The surface covered by the starting binder was a largely hydrophobic stretch of β-strands on a phage tail protein (from an unclassified Caudoviricetes), along with neighboring loops and a short helix. The binder was a 91-residue miniprotein. Nothing here was measured; structures and outcomes alike were predicted.

Target sequence: MSAVLAEELQTVYRELNKMREERDALKAKLDEVQKAQPVGWRYTSRDNPMLMSIFTEAPTQMTMTQFQVDPVYTYPTAMLLPEQVRTWQHVKSGGLYNIVGTFQIESTNRPGFLYRAQKDQTVWGRDQEEFLDGRFQRLENVLTGNFTTGREN

Starting binder: GKEYHLLVILPGGSVIEMPFVENENVTLESALSFLAPLIGFSKFGKDVDNPPLRVENVSYEEKEEYIILRFDVITKKGEVKKVTDTRIKLN

Here is the predicted structure of the unmutated complex.
Amino acid sequence: MSAVLAEELQTVYRELNKMREERDALKAKLDEVQKAQPVGWRYTSRDNPMLMSIFTEAPTQMTMTQFQVDPVYTYPTAMLLPEQVRTWQHVKSGGLYNIVGTFQIESTNRPGFLYRAQKDQTVWGRDQEEFLDGRFQRLENVLTGNFTTGREN
Amino acid sequence: GKEYHLLVILPGGSVIEMPFVENENVTLESALSFLAPLIGFSKFGKDVDNPPLRVENVSYEEKEEYIILRFDVITKKGEVKKVTDTRIKLN
Repeated sequence: MSAVLAEELQTVYRELNKMREERDALKAKLDEVQKAQPVGWRYTSRDNPMLMSIFTEAPTQMTMTQFQVDPVYTYPTAMLLPEQVRTWQHVKSGGLYNIVGTFQIESTNRPGFLYRAQKDQTVWGRDQEEFLDGRFQRLENVLTGNFTTGREN
Repeated sequence: GKEYHLLVILPGGSVIEMPFVENENVTLESALSFLAPLIGFSKFGKDVDNPPLRVENVSYEEKEEYIILRFDVITKKGEVKKVTDTRIKLN
């Protein structure tokens, strides 16, 4: 009894420690994404929203009056394929998202994407195959009214 | 349409990147007219008492590997600051 129970307890203890390490790694990645500092700024013309550039200088009050300015953040891009770093649109809602990282889904041991909503910067997680099953599409494949052109105002 | 990837490196080391494909809504001329105030306001925007207000007289000369961009910055006090030395790299 005691020798068998000791071996079983040791096994459970190892599995618990592995799960804790995985949780802590995911939490650290989520915290890093949420605390990311801008590496640049997207400046967009107010007269023609199709005119935009990335500038490493932060806006002043004067430039914010004349341009639409949005922060651009550092990704853990070493974990992403080039296609994955583009903007994705959720087909049903029209919401815009950017993949900001990957993770391992604990319950299934399958890879997931961490992705950020552009409208409110909330971060979501989903299985990679589920993300890619057609419910999201890259913007270069969406040229419809769900994607705002430069004539909205 | 023709593909462009405009790169501007400013004296302080900051960088502007502007990739685009020419079409009915985005032309090289409109892209340069957009970049001129962005560059000009960066160059002269530190003067709190005489800040830049607008850009006028945008012109350019396209070379093989870069564009020379020229424009005037009009300041609050009415000064005209001529910018003649901006090189935009074609990547």

The binder's second strand paired with the target backbone at Ile54 and Thr56, while its first helix lay across target Tyr43, Leu51, Phe55 and Phe67. All substitutions below were in the binder, and each variant was compared with the template, meaning the best design up to that point.

## Variant 1: p.Arg70Thr

Introduced into the binder, p.Arg70Thr gave a predicted affinity that was severely compromised. Binder Arg70, on strand 5, had made no lasting contact with the target, yet the variant could not be docked reliably. The contacts did not explain this, and the starting design remained the template.

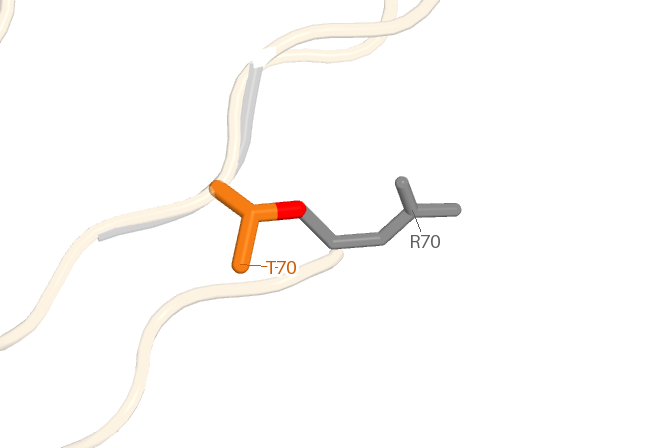
The p.Arg70Thr site is overlaid on the template pose, with the old side chain gray, the new one orange, and no target residue (blue in other close-ups) near enough to draw. Throughout, dashed lines are the polar contacts of just the one model drawn; a bond that most other predictions lack is treated as absent in the text.

## Variant 2: p.Ile16Met/p.Phe34Ile

The p.Ile16Met/p.Phe34Ile variant's modelled grip on the target was far looser than before. Binder Ile16 on strand 2 had rested against target Phe55, and binder Phe34 on helix 1 had sat among target Tyr43, Thr44, Ser45, Leu51, Met52, Ser53 and Phe67. No credible binding mode remained. Isoleucine may have been a poor replacement for a broad aromatic ring, but the two substitutions were not separated.

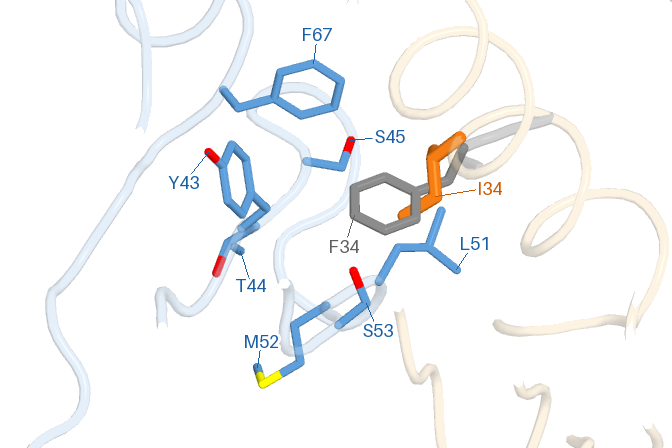
Overlaid on the template pose, p.Phe34Ile is shown among target residues including Tyr43, Leu51 and Phe67.

## Variant 3: p.Ser30Leu/p.Phe41Ser

In summary, p.Ser30Leu/p.Phe41Ser was a major predicted setback. On binder helix 1, Ser30 had touched target Leu51, and Phe41 had leaned on target Thr63 and Gln66. The variant had no well-defined placement. Crowding at the first position or lost packing at the second could have been responsible.

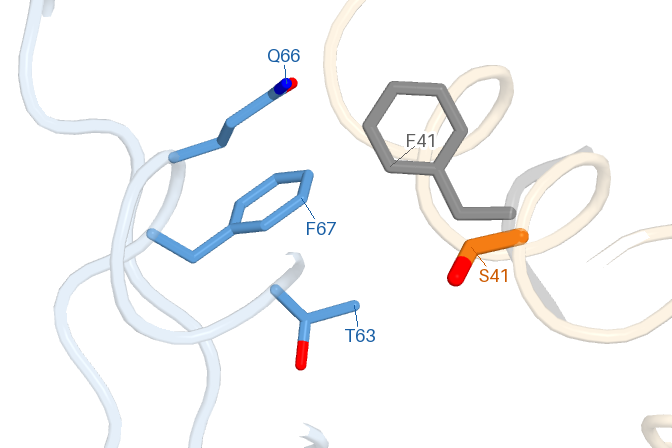
The p.Phe41Ser substitution is laid onto the template pose beside target Thr63, Gln66 and Phe67.

## Variant 4: p.Pro19Ser

After p.Pro19Ser, predicted affinity held. The binder shifted on the target, but neither proline nor serine at this strand 2 position made a persistent contact. The template was unchanged.

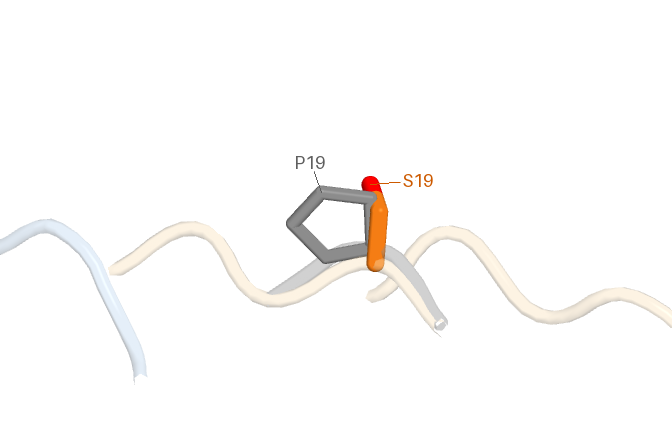
The p.Pro19Ser site is shown with no target residue in drawing range.

## Variant 5: p.Pro19Ser/p.Pro37His

The computed effect of p.Pro19Ser/p.Pro37His on binding was favorable. The pose moved, and binder Ser19 still made no regular contact. On helix 1, binder Pro37 had packed against target Phe67, whereas histidine only grazed target Gln66 and Phe67.

Because p.Pro19Ser had been neutral by itself, the gain pointed to His37, alone or together with Ser19. Such light contacts hardly accounted for it, but proline lacks a backbone NH, so replacing it may have helped the helix. Both substitutions entered the template.

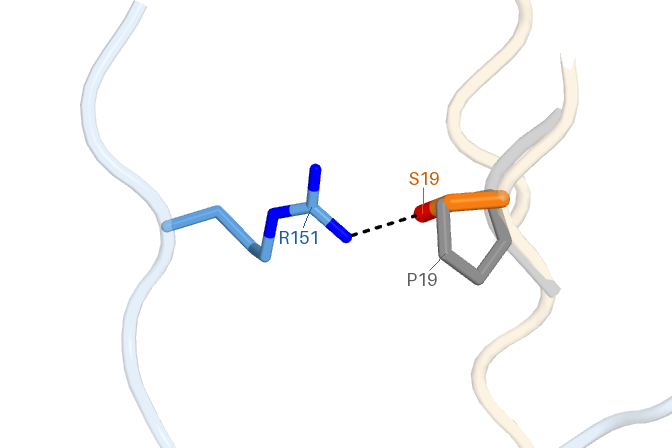
The p.Pro19Ser site appears near target Arg151, with the old binder laid onto the new pose.

## Variant 6: p.Phe34Leu

The p.Phe34Leu substitution was predicted to be highly unfavorable for binding. Without the binder's ring in the site lined by target Tyr43, Leu51, Met52 and Phe67, no convincing complex formed. This time position 34 changed alone. Leucine, like the earlier isoleucine, is hydrophobic, which suggested that the site needed the size and flat shape of phenylalanine too.

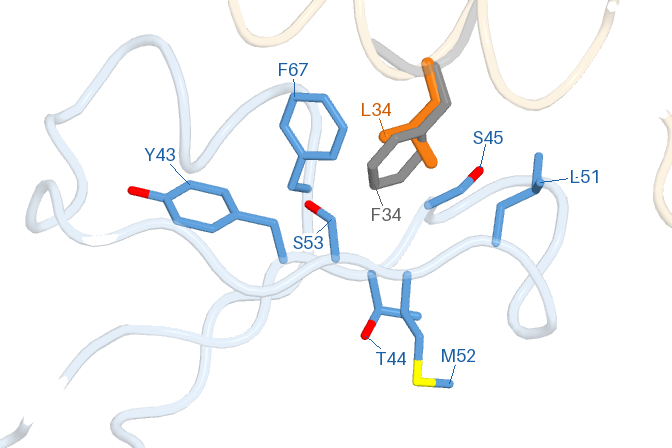
On the template pose, p.Phe34Leu is shown with target residues including Tyr43, Leu51, Met52 and Phe67.

## Variant 7: p.Val15Ser/p.Ser42Leu

Introduced together, p.Val15Ser/p.Ser42Leu gave a much weaker predicted affinity. Binder Val15 had hydrogen-bonded through its backbone to target Thr56, while binder Ser42 on helix 1 had touched target Phe55 and hydrogen-bonded to target Glu57. The variant could not be placed with confidence. Serine favors strands less than valine does, and a leucine side chain cannot hydrogen-bond, so either change might have hurt.

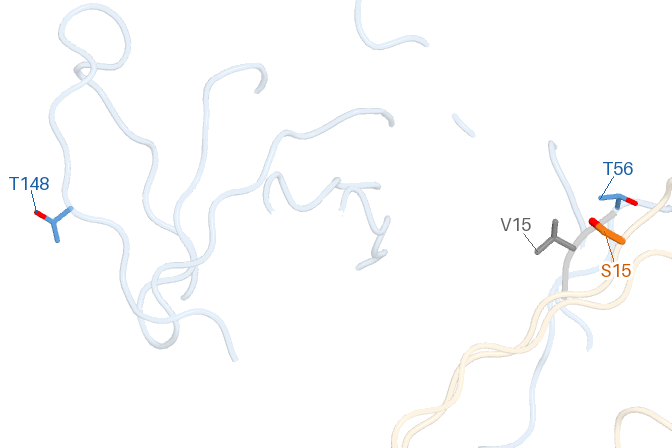
The p.Val15Ser substitution is shown with target Thr56 and Thr148.

## Variant 8: p.Asn25Ile/p.Leu38Ala

The p.Asn25Ile/p.Leu38Ala variant's hold on the target was predicted to be much looser. Binder loop residue 25 kept its backbone hydrogen bond to target Asn48 but lost contact with target Met50. On helix 1, binder Leu38 had reached target Tyr43, Phe55 and Phe67, of which alanine reached only Phe67.

In the shifted pose, binder His37 settled against target Phe67 and binder Ser14 stopped packing against target Glu57. Leaving the aromatic cluster underfilled was a plausible cause, although p.Leu38Ala was not tested alone.

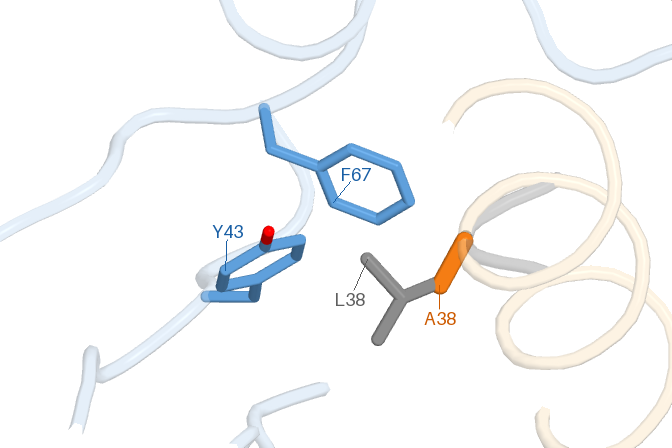
The p.Leu38Ala site is shown by target Tyr43 and Phe67, with the old binder superposed on the new pose.

## Variant 9: p.Asn25Trp/p.Phe41Asn

Overall, p.Asn25Trp/p.Phe41Asn was a predicted setback. Binder Trp25 preserved the contacts with target Asn48 and Met50. Binder Phe41 had lain against target Met62 and Gln66 in this template, while asparagine touched target Thr63 and hydrogen-bonded to Gln66. The pose moved, and binder Phe34 lost target Ser53. As with serine earlier, a small polar residue may not have made up for the ring at 41, though neither was tried alone.

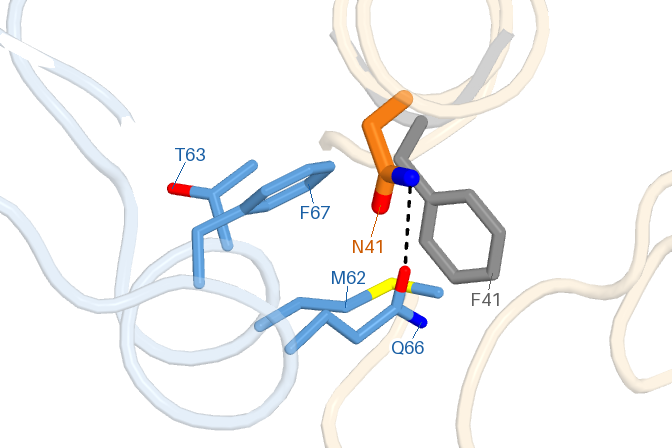
The p.Phe41Asn site is shown with target Met62, Thr63, Gln66 and Phe67, the old binder laid onto the new pose.

## Variant 10: p.Ser42His

As a result of p.Ser42His, predicted affinity increased. Histidine kept serine's contact with target Phe55 and packed against target Glu57, to which serine had hydrogen-bonded. Binder His37 now rested on target Gln66 and Phe67 and formed a hydrogen bond to that glutamine, while binder Ser14 lost its bond to target Glu57. A larger but still polar side chain may have seated helix 1 more snugly. This became the template.

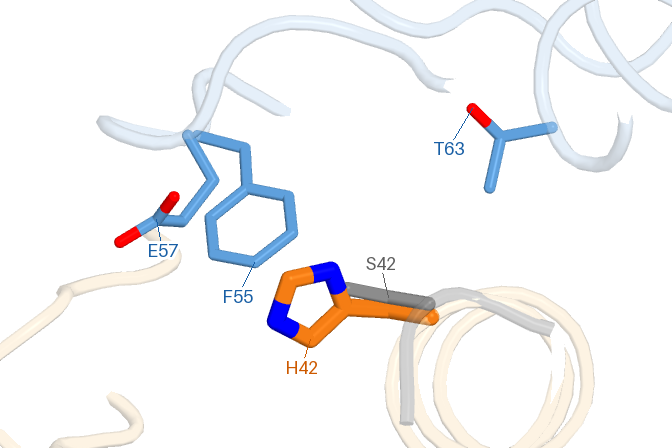
The p.Ser42His substitution is shown beside target Phe55, Glu57 and Thr63.

## Variant 11: p.Glu17Lys

The modelled effect of p.Glu17Lys on binding was detrimental. This strand 2 position kept its backbone pairing with target Ile54, but binder His37 lost both its hydrogen bond and its packing with target Gln66. The reversed charge may have suited the surroundings less well, though the residue's own contacts did not show why. Glu17 stayed.

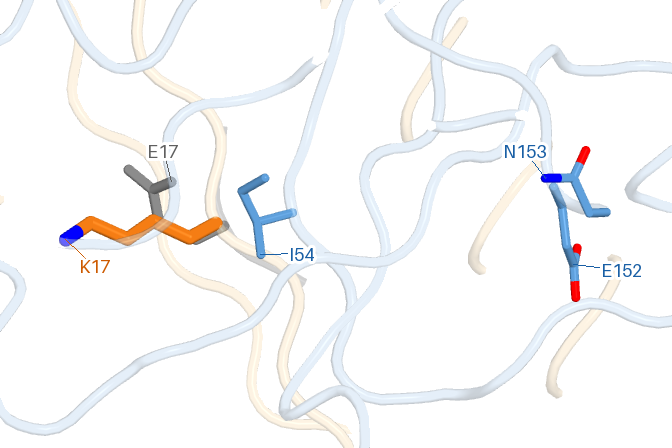
The p.Glu17Lys substitution is shown with target Ile54, Glu152 and Asn153.

## Variant 12: p.Arg87Val

The p.Arg87Val substitution was predicted to be highly favorable for binding. Neither residue at this strand 6 position consistently touched the target, but the pose changed. On binder strand 1, Leu7 now met target Val85, and Ile9 met target Ile99 and Thr102. In exchange, binder Val26 lost target Leu51, and binder His37 lost target Gln66.

The effect seemed indirect. Valine suits a β-strand, and removing a long, charged side chain may have let the binder's sheet approach a second hydrophobic patch. The variant became the template.

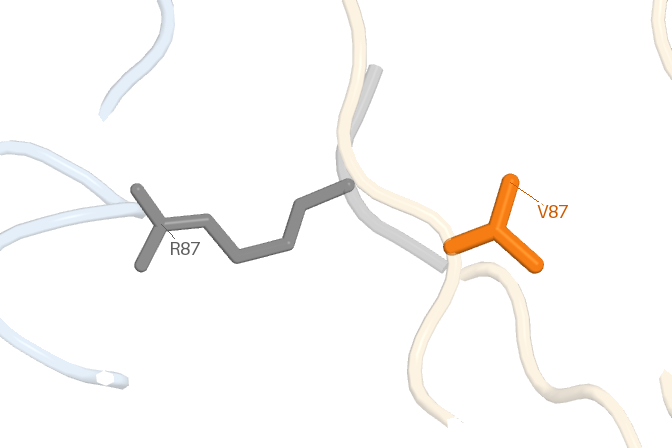
The p.Arg87Val site is shown with the old binder laid onto the new pose and no target residue near enough to draw.

## Variant 13: p.Val48Thr

Placed in the binder, p.Val48Thr left predicted affinity conserved. Binder Val48, in a loop, had only brushed target Met62, and threonine made no stable contact. There was apparently little to lose, and the template stayed.

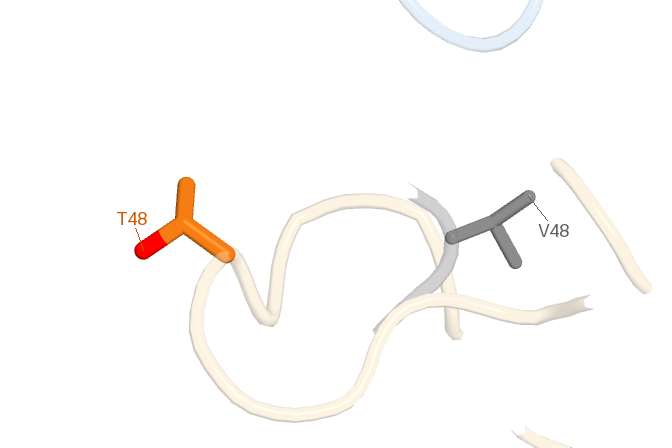
The p.Val48Thr site is shown with the old binder superposed on the new pose and no target residue in range.

## Variant 14: p.Val48Pro

The p.Val48Pro variant's modelled grip was about as tight as before. Proline also gave up the faint contact with target Met62. Binder Pro52 picked up that methionine and binder Asn25 gained target Met50, while binder Phe41 lost target Phe67. These exchanges may have cancelled out, and the substitution was not kept.

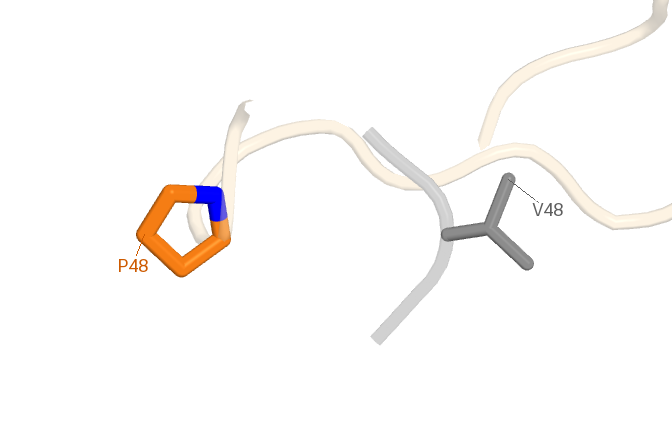
The p.Val48Pro site appears with the old binder on the new pose and no target residue close enough to show.

## Variant 15: p.Leu53Gln

On balance, p.Leu53Gln was a neutral change in predicted binding. Binder Leu53, another loop residue, had skimmed target Gln66, whereas glutamine made no lasting contact. Binder Pro52 gained target Met62, but binder Phe41 and Thr86 lost target Phe67 and Leu132, respectively. The position appeared peripheral, and the template was retained.

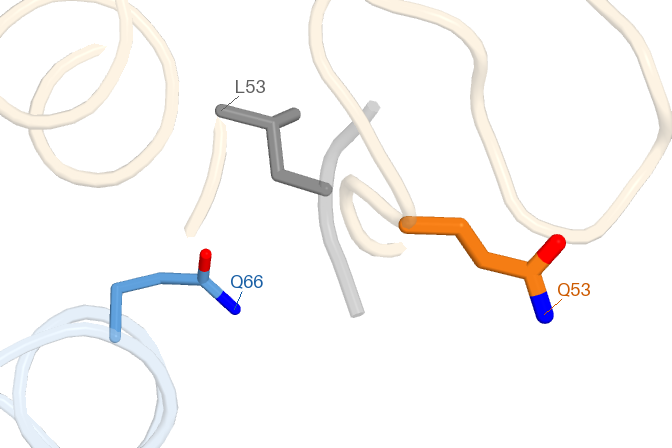
The p.Leu53Gln substitution is shown near target Gln66.

## What the predictions favored

The best design was variant 12, carrying p.Pro19Ser/p.Pro37His/p.Ser42His/p.Arg87Val. It was predicted to bind far better than the start, with a confidently modelled interface.

Final binder: GKEYHLLVILPGGSVIEMSFVENENVTLESALSFLAHLIGFHKFGKDVDNPPLRVENVSYEEKEEYIILRFDVITKKGEVKKVTDTVIKLN

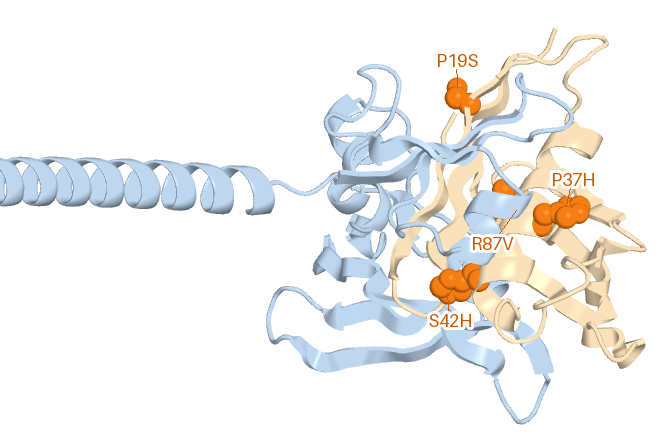
The whole final complex is shown with the target pale blue, the binder pale orange, and side chains that differ from the start as orange spheres.

The predictions favored a binder that paired its backbone with the target, through binder Val15 and Glu17 to target Thr56 and Ile54, and through binder Pro11 and Gly13 to target Thr102 and Val100. On binder helix 1, the clearest preference was an aromatic ring at 34. Paired substitutions also suggested keeping large hydrophobic residues at 38 and 41. Histidine suited 37 and 42, the latter hydrogen-bonding to target Glu57 in the final model.

The favored pose also laid binder Leu7, Ile9, Ile88 and Leu90 over a hydrophobic patch including target Val85, Trp88, Ile99 and Leu132, with binder Lys63 and Tyr66 making polar contacts to target Glu129. None of those positions was varied, but the pose arrived with valine at binder position 87.

Changes to avoid in the binder were aliphatic residues at 34, lysine at 17, threonine at 70 and, less certainly, small side chains at 38 and 41. Loop positions 48 and 53 tolerated the substitutions tried but offered no predicted gain.